Engineer: The target is a GIY-YIG nuclease family protein from Kallipyga: MLNEKKTYTTYILKCSDGTYYTGYARSLEDRIRLHQEGRGAKYTRSRRPVRLAASWPFSSRSTAMKLEAAIKKCSHKEKEVLVQKKPSPKQMEEDFLKNNKSCS

The starting nanobody, numbered sequentially along its chain, is: QVQLAETGGGLVQPGGARTLSCAASESISSFLLVGWYRQAPGKPRELVAEILGKRFRFYGDSLKGRFTISRDNAANTVNLQMNNLAPEDTALYYCNAISYDDDGRLNYWGQGTQVTVSS

Co-folded model of the target and the binder:
């Protein structure tokens, strides 16, 4: 039997005003539906419709939360590049998040 | 008009190391993306490494661990440290920079510097 591991997805939505919203979810589809219904977040409620601009699935909740926090610190232009280039989940974890290498 | 100038290419022995440098005619810190691509004969141009903003680095899938990109704002350069070079790394290496203004995306390329790894 396969190991049924949970997936945690970091995502970027593009809002109707052209701004971006960053979040993470265990079920991306369900979370987007809540956003479209005005039940997802205060920020997106007044900026509907929203659409998925980029997403990155991980097996680790910690990785997904760290990536969400890191993307929230990005400028609008930096988020635009992430949406355009769509680096892989591995690139986001290993290159984007781990900018400071351990000296060990 | 932005100009990018690559230096540091040349002939290298297998297993050797080399640093490429890209100097810009304007402040390198003003670019949203700056990095390095390469093109070997008969192959498409591919990403080697790039920096988003001040702190986020991305590498081509086959190159991580051997190549390191850094920005030197005092020297106004973007540097590519290449280690453990192999004949497969023989290519023309290009500096690339991207900025955004109110009207859109501006994309700049250097002329390229050749790196040749001897057999």
């Amino acid at each position: 039997m396969l190991n049924e591991k949970k997936t945690y997805t970091t995502y970027i939505l593009k809002c109707s005003d052209g701004t971006y919203y960053t979040g993470y979810a265990r079920s991306l589809e369900d979370r987007i539906r809540l956003h479209q219904e005005g039940r997802g977040a205060k920020y997106t409620r007044s900026r509907r419709p929203v659409r998925l601009a980029a997403s990155w699935p991980f097996s680790s909740r910690s990785t997904a939360m760290k990536l969400e926090a890191a993307i929230k610190k990005c400028s609008h232009k930096e988020k635009e590049v992430l949406v355009q280039k769509k680096p892989s989940p591995k690139q986001m974890e290993e290159d984007f998040l781990k900018n400071n290498k351990s000296c060990s | 008009q932005v100009q990018l100038a690559e230096t540091g290419g040349g002939l290298v022995q297998p297993g050797g190391a080399r640093t490429l440098s890209c100097a810009a005619s304007e402040s390198i810190s003003s670019f949203l993306l700056v990095g390095w691509y390469r093109q070997a004969p008969g192959k498409p141009r591919e990403l080697v490494a790039e920096i988003l903003g001040k702190r986020f680095r991305f590498y081509g899938d086959s190159l991580k661990g051997r190549f390191t990109i850094s920005r030197d704002n005092a020297a106004n350069t973007v540097n590519l440290q290449m280690n453990n070079l192999a004949p497969e790394d023989t290519a023309l290496y290009y500096c690339n920079a991207i900025s955004y203004d109110d009207d859109g995306r501006l994309n700049y390329w250097g002329q390229g510097t050749q790196v040749t790894v001897s057999s």

Analyst: All structures and outcomes here are computed predictions, not measurements.

Engineer: Would the binder replacements L32I+F58W+Y100A help or hurt the interaction?

Analyst: Help, by a large predicted margin, so this becomes the baseline. In CDR2, F58 lies against target P87, M92 and F96. The larger W58 keeps P87 and M92, leaves F96, and reaches L82, K85 and Q91. In CDR1, I32 adds target E78 to leucine's contacts with K77 and V81. In CDR3, A100 trades tyrosine's packing on target K77 and hydrogen bond to Q84 for a backbone hydrogen bond to K77.

The binder also shifts: its F56 gains target L67, A70 and I71, while its Y59 loses a backbone hydrogen bond to target D95. This round cannot credit any single replacement.

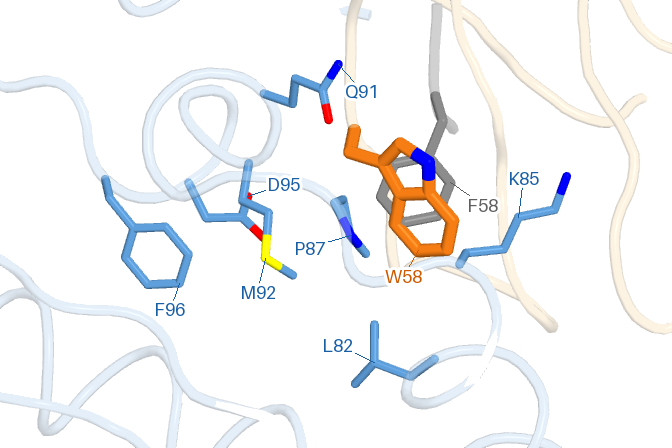
Binder F58W near target L82, K85, P87, Q91 and M92, with the old side chain gray, the new one orange and target residues blue. These views use one predicted model apiece and draw its polar contacts as dashes; the text goes by what most predictions agree on, which may be fewer bonds.

Engineer: Might reverting just one position, W58F, be expected to weaken binding?

Analyst: Yes, far poorer binding is expected, so W58 stays. Phenylalanine retains target P87 and M92 but loses L82, K85 and Q91. Tryptophan's broader ring probably spans a surface that phenylalanine cannot, including the hydrocarbon portions of the lysine and glutamine.

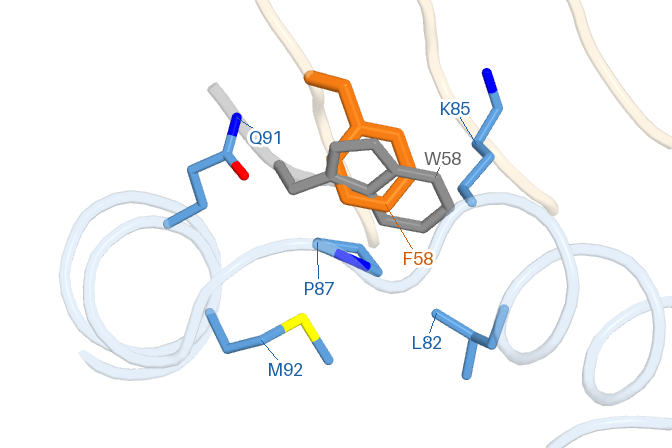
Binder W58F with target L82, K85, P87, Q91 and M92.

Engineer: Would I32L+W58F be a stronger or a weaker candidate?

Analyst: Much weaker, the prediction suggests. Binder L32 keeps target K77 and E78 but loses V81, and F58 holds only P87. Binder F56 also slips off target I71. Losing tryptophan is damaging by itself, so leucine's share is unclear.

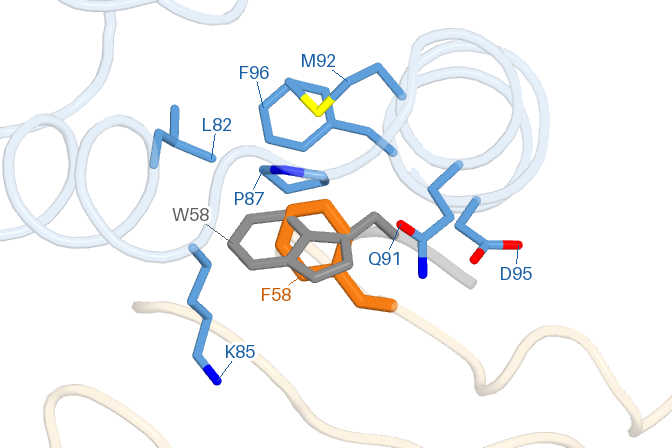
Binder W58F near target L82, K85, P87, Q91 and M92.

Engineer: Claim: L33W+F56W binds better than the baseline. Agree or disagree?

Analyst: Disagree; it is predicted to bind far worse. Binder L33 rests on target V81 and K85, while F56 sits among target L67, A70, I71, C74, L82 and M92. The variant cannot be placed reliably, so its contacts are unknown. Tryptophan may be too bulky at either site.

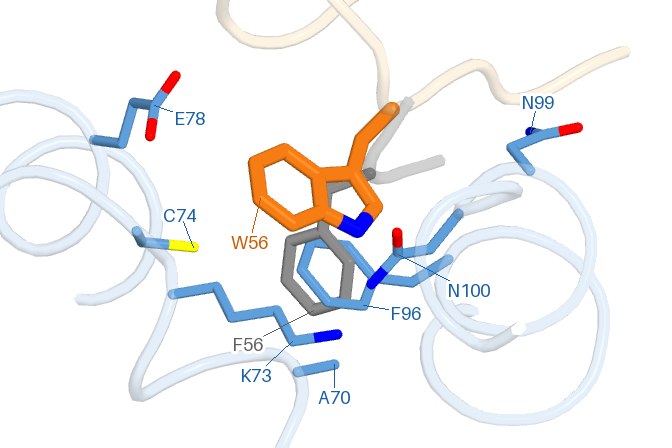
Binder F56W near target A70, C74, E78 and F96.

Engineer: Rank E50N+R57L against the baseline: which binds more strongly?

Analyst: The variant appears stronger in the prediction and becomes the baseline. In CDR2, E50 forms a salt bridge with target K85, whereas N50 has no lasting contact. R57 only grazes target S104, but L57 packs against N99 and forms a backbone-to-backbone hydrogen bond with F96.

As the pose moves, binder Y59 regains its bond to target D95, and F56 exchanges target L67, I71 and L82 for N100. Leucine may let the backbones settle together, though the effects of the two replacements cannot be separated.

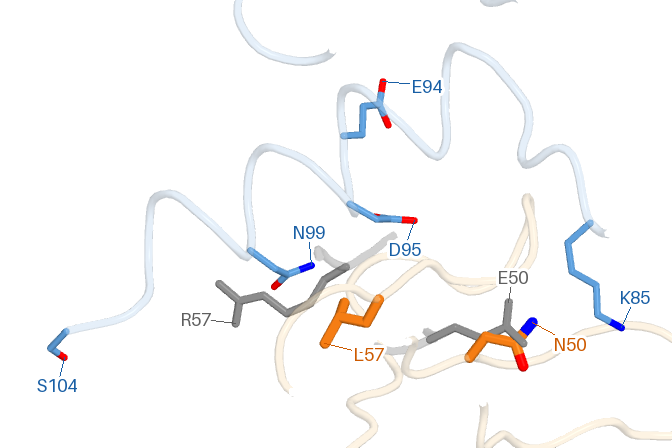
Binder E50N+R57L with target K85, E94, D95, N99 and S104.

Engineer: Would L57F+W58F+A100Y help or hurt?

Analyst: Hurt, and badly, by prediction. In the baseline, L57 bonds to target F96, W58 covers target K85, P87, Q91 and D95, and A100 has its backbone bond to target K77. No dependable arrangement emerges for the variant. W58F is a plausible cause, given its earlier effect, but the others may contribute.

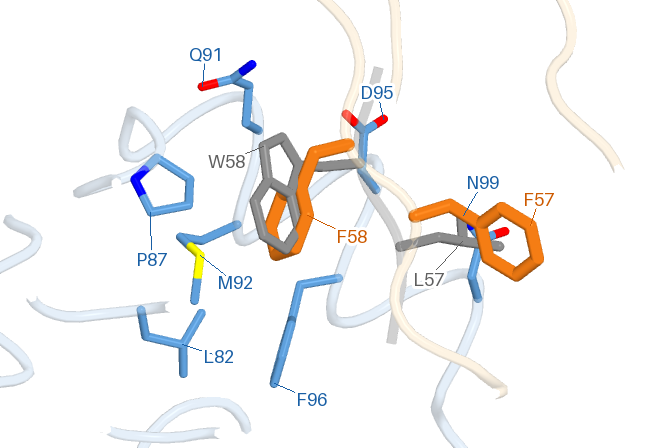
Binder L57F+W58F near target P87, Q91, D95, F96 and N99.

Engineer: Might F56Y+L57S bind more poorly?

Analyst: Yes, much poorer binding is expected. Binder F56 touches target C74, F96 and N100, with L57 alongside on F96 and N99, whereas the variant's placement is uncertain. Both replacements add hydroxyls, which can be costly to bury without a partner, and serine removes most of leucine's packing surface. Either effect could matter.

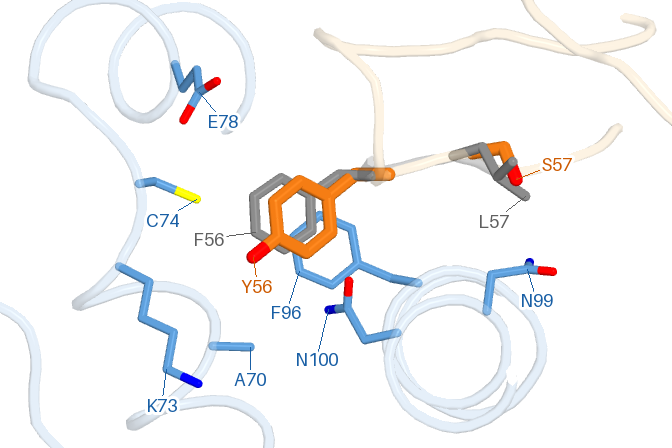
Binder F56Y+L57S, overlaid on the earlier pose, near target C74, F96, N99 and N100.

Engineer: Is L52W+R55F+F56Y a stronger or a weaker candidate?

Analyst: Far weaker, as modelled. Within CDR2, L52 nestles against target E78, V81 and L82, R55 brushes target K73 and N100, and F56 meets target C74, F96 and N100. The variant has no trustworthy pose. Aromatic bulk may crowd this surface, and although F56Y appears in another losing combination, it is not isolated.

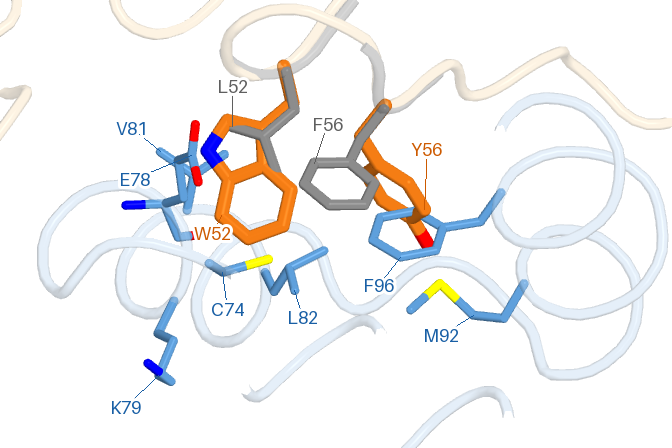
Binder L52W+F56Y, overlaid on the earlier pose, near target C74, E78, V81, L82 and F96.

Engineer: Claim: F56R alone improves on the baseline. Agree or disagree?

Analyst: Disagree; computed binding is far worse. Phenylalanine's fit against target C74, F96 and N100 gives way to an unresolved complex. This largely nonpolar patch probably suits a compact hydrophobic ring better than a long, charged side chain.

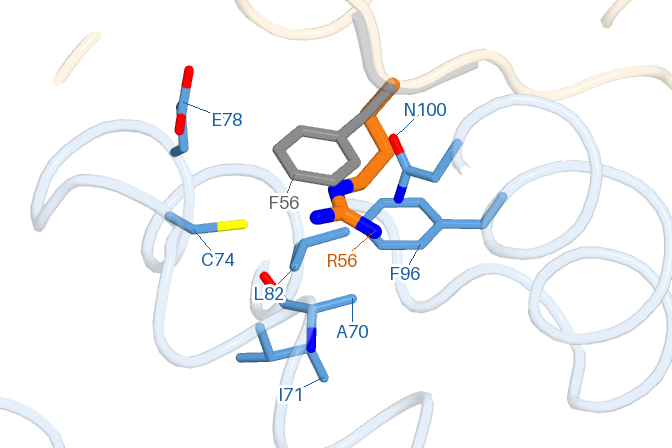
Binder F56R, overlaid on the earlier pose, near target C74, F96 and N100.

Engineer: How does Y59N+I98A rank against the baseline?

Analyst: The baseline is predicted to bind much more strongly. Binder Y59 makes backbone hydrogen bonds to target Q91 and D95 and leans on D95, while I98 in CDR3 only skims target K85. The variant's contacts cannot be assigned. Y59's closer involvement makes it the likelier cause, but I98 could be supporting its own loop.

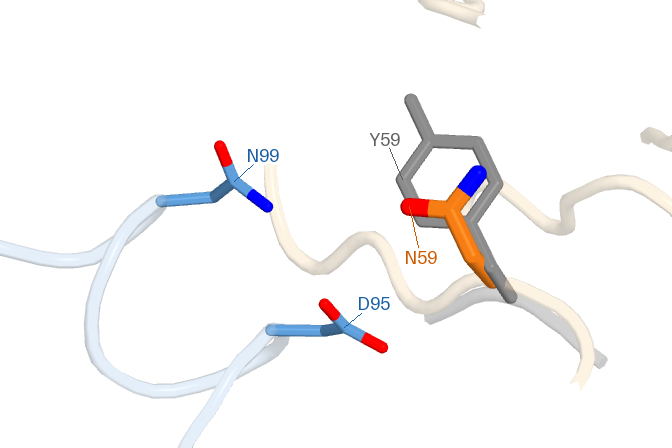
Binder Y59N with target D95 and N99.

Engineer: Would L52E+F56L help or hurt the interaction?

Analyst: Hurt, with a large predicted loss and no clear binding arrangement. Binder L52 lies on target E78, V81 and L82, so glutamate would bring a negative charge beside another and onto nonpolar side chains. At binder position 56, leucine stays hydrophobic but may cover target C74 and F96 less well than the ring. Their individual costs are unknown.

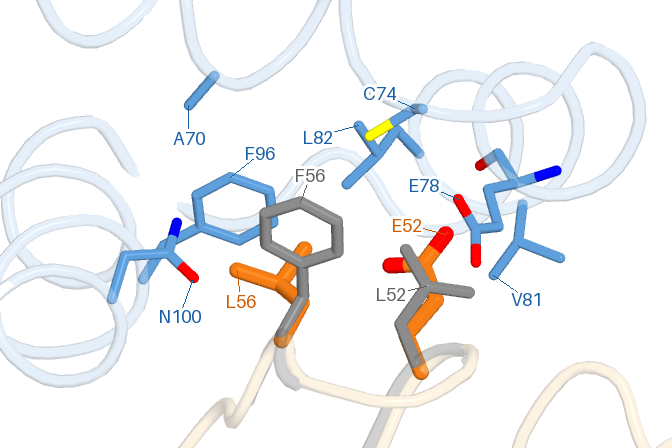
Binder L52E+F56L, overlaid on the earlier pose, near target C74, E78, V81, L82 and F96.

Engineer: Should we expect poorer binding from I32L+L57F+D103Y?

Analyst: Yes, poorer binding is expected. Yet binder L32 still touches target K77, E78 and V81, and F57 preserves the backbone bond to target F96 and the packing on N99. In CDR3, neither D103 nor Y103 engages the target consistently. The contacts do not explain this loss.

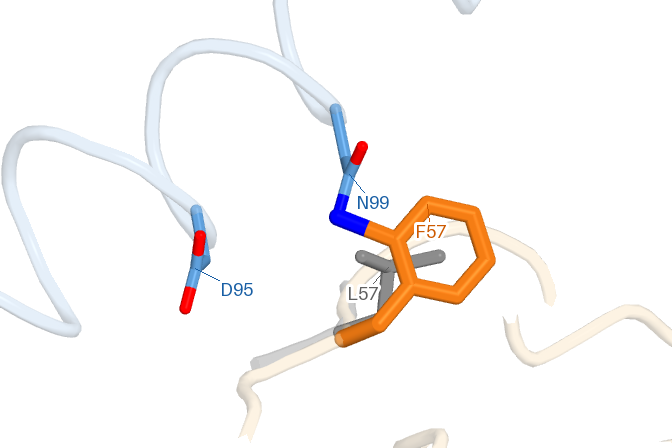
Binder L57F with target D95 and N99.

Engineer: Would D102E make a stronger or a weaker candidate?

Analyst: Neither; it seems equivalent in the prediction, so the baseline keeps D102. Neither residue at this CDR3 position holds a steady contact with the target, and the replacement preserves the charge while adding little length.

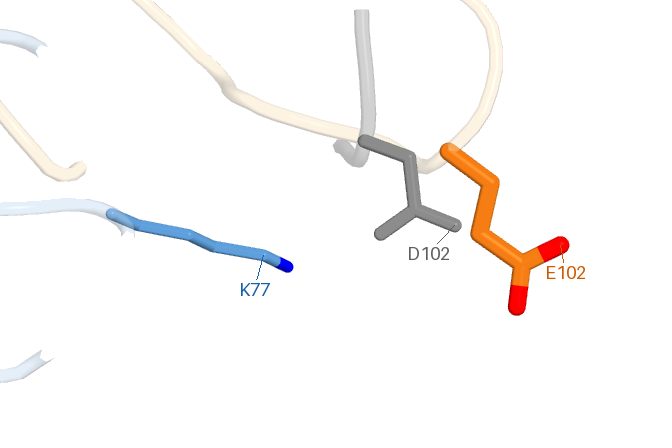
Binder D102E with target K77.

Engineer: Claim: Y59I is a better binder than the baseline. Agree or disagree?

Analyst: Disagree; modelled binding is much worse. Tyrosine has backbone bonds to target Q91 and D95 and packs against D95, while the isoleucine variant finds no convincing pose. The side chain therefore seems to matter even where hydrogen bonds involve the backbone. Its ring may supply packing or hold this stretch in shape, which would also fit the loss in the round containing Y59N.

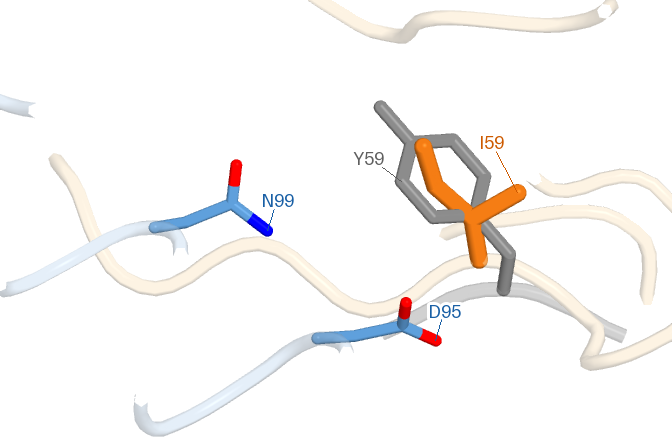
Binder Y59I, overlaid on the earlier pose, with target D95 and N99.

Engineer: Rank D103I against the baseline: which binds more strongly?

Analyst: The variant is predicted to be stronger and becomes the baseline. Binder D103 has no persistent contact, but I103 settles against target K77, E80 and V81. Isoleucine probably covers the valine and the carbon stems of the charged residues, and removing a negative charge near E80 may help. Tyrosine makes no such contacts in its earlier combination, so shape may count too.

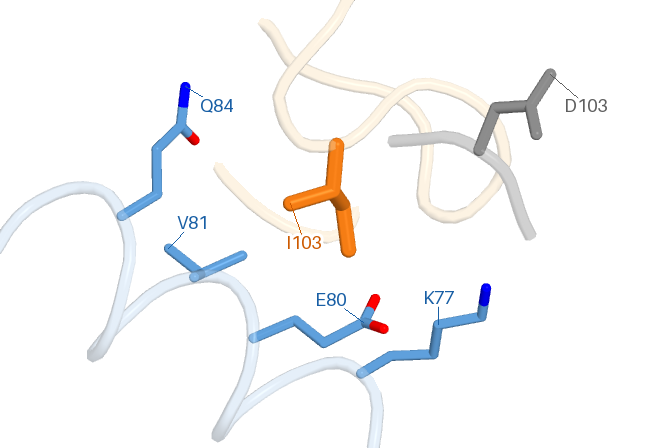
Binder D103I, with the old binder overlaid on the new pose, beside target K77, E80, V81 and Q84.

Engineer: Would V34L+N50E+F56R help or hurt?

Analyst: Hurt severely, according to the prediction, and the pose becomes unreliable. Binder V34 in CDR1 and N50 in CDR2 have no stable target contacts, while F56 sits on target C74 and F96. F56R is damaging alone and could explain the result. Restoring E50, once the partner of target K85, does not rescue this combination.

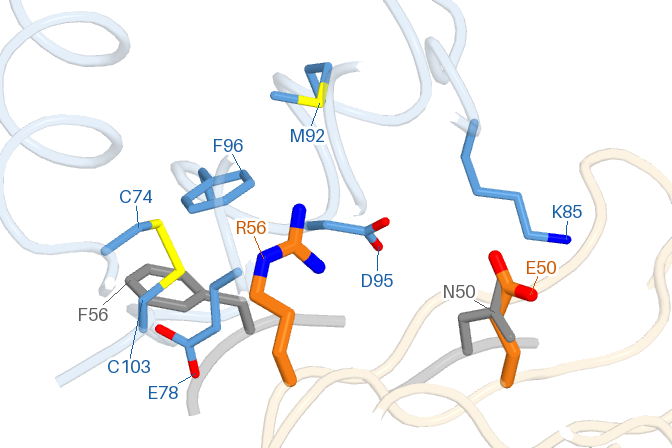
Binder N50E+F56R near target C74, E78, K85 and F96.

Engineer: Which design is best overall?

Analyst: The one carrying L32I+E50N+R57L+F58W+Y100A+D103I, which has a confidently modelled interface and is predicted to bind far better than the start: QVQLAETGGGLVQPGGARTLSCAASESISSFILVGWYRQAPGKPRELVANILGKRFLWYGDSLKGRFTISRDNAANTVNLQMNNLAPEDTALYYCNAISADDIGRLNYWGQGTQVTVSS

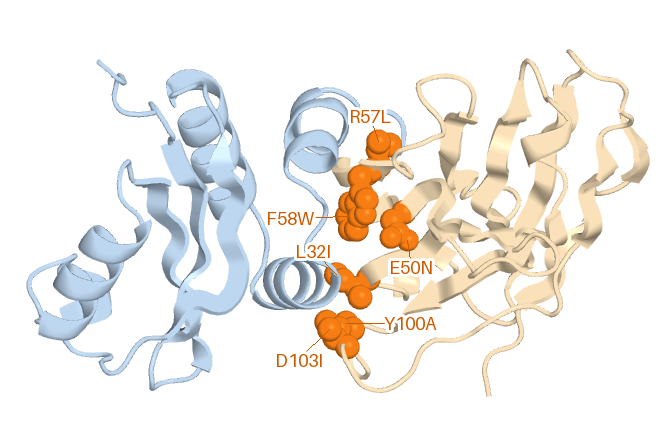
The final complex, with the target pale blue, the binder pale orange and side chains that differ from the start as orange spheres.

Engineer: What does this target want from a binder?

Analyst: The predictions favor an aromatic CDR2: F56 on target C74 and F96, W58 across target K85, P87, Q91 and D95, and Y59 against target D95, with backbone bonds to Q91 and D95. In CDR3 they favor a branched hydrophobic residue, I103, on target K77, E80 and V81. Single replacements support each choice.

Aliphatic binder residues I32, L33 and L52 gather around target V81, while L57 and the small A100 make backbone bonds to target F96 and K77, respectively. These preferences, like N50, are less certain because they rest on combined replacements.

The predictions disfavor shrinking binder W58 to phenylalanine, putting arginine at 56, or swapping Y59 for isoleucine. More tentatively, they discourage extra bulk at 33, 52 or 56 and a negative charge at 52. Although this target surface carries many charges, they favor closely fitted packing and backbone hydrogen bonds.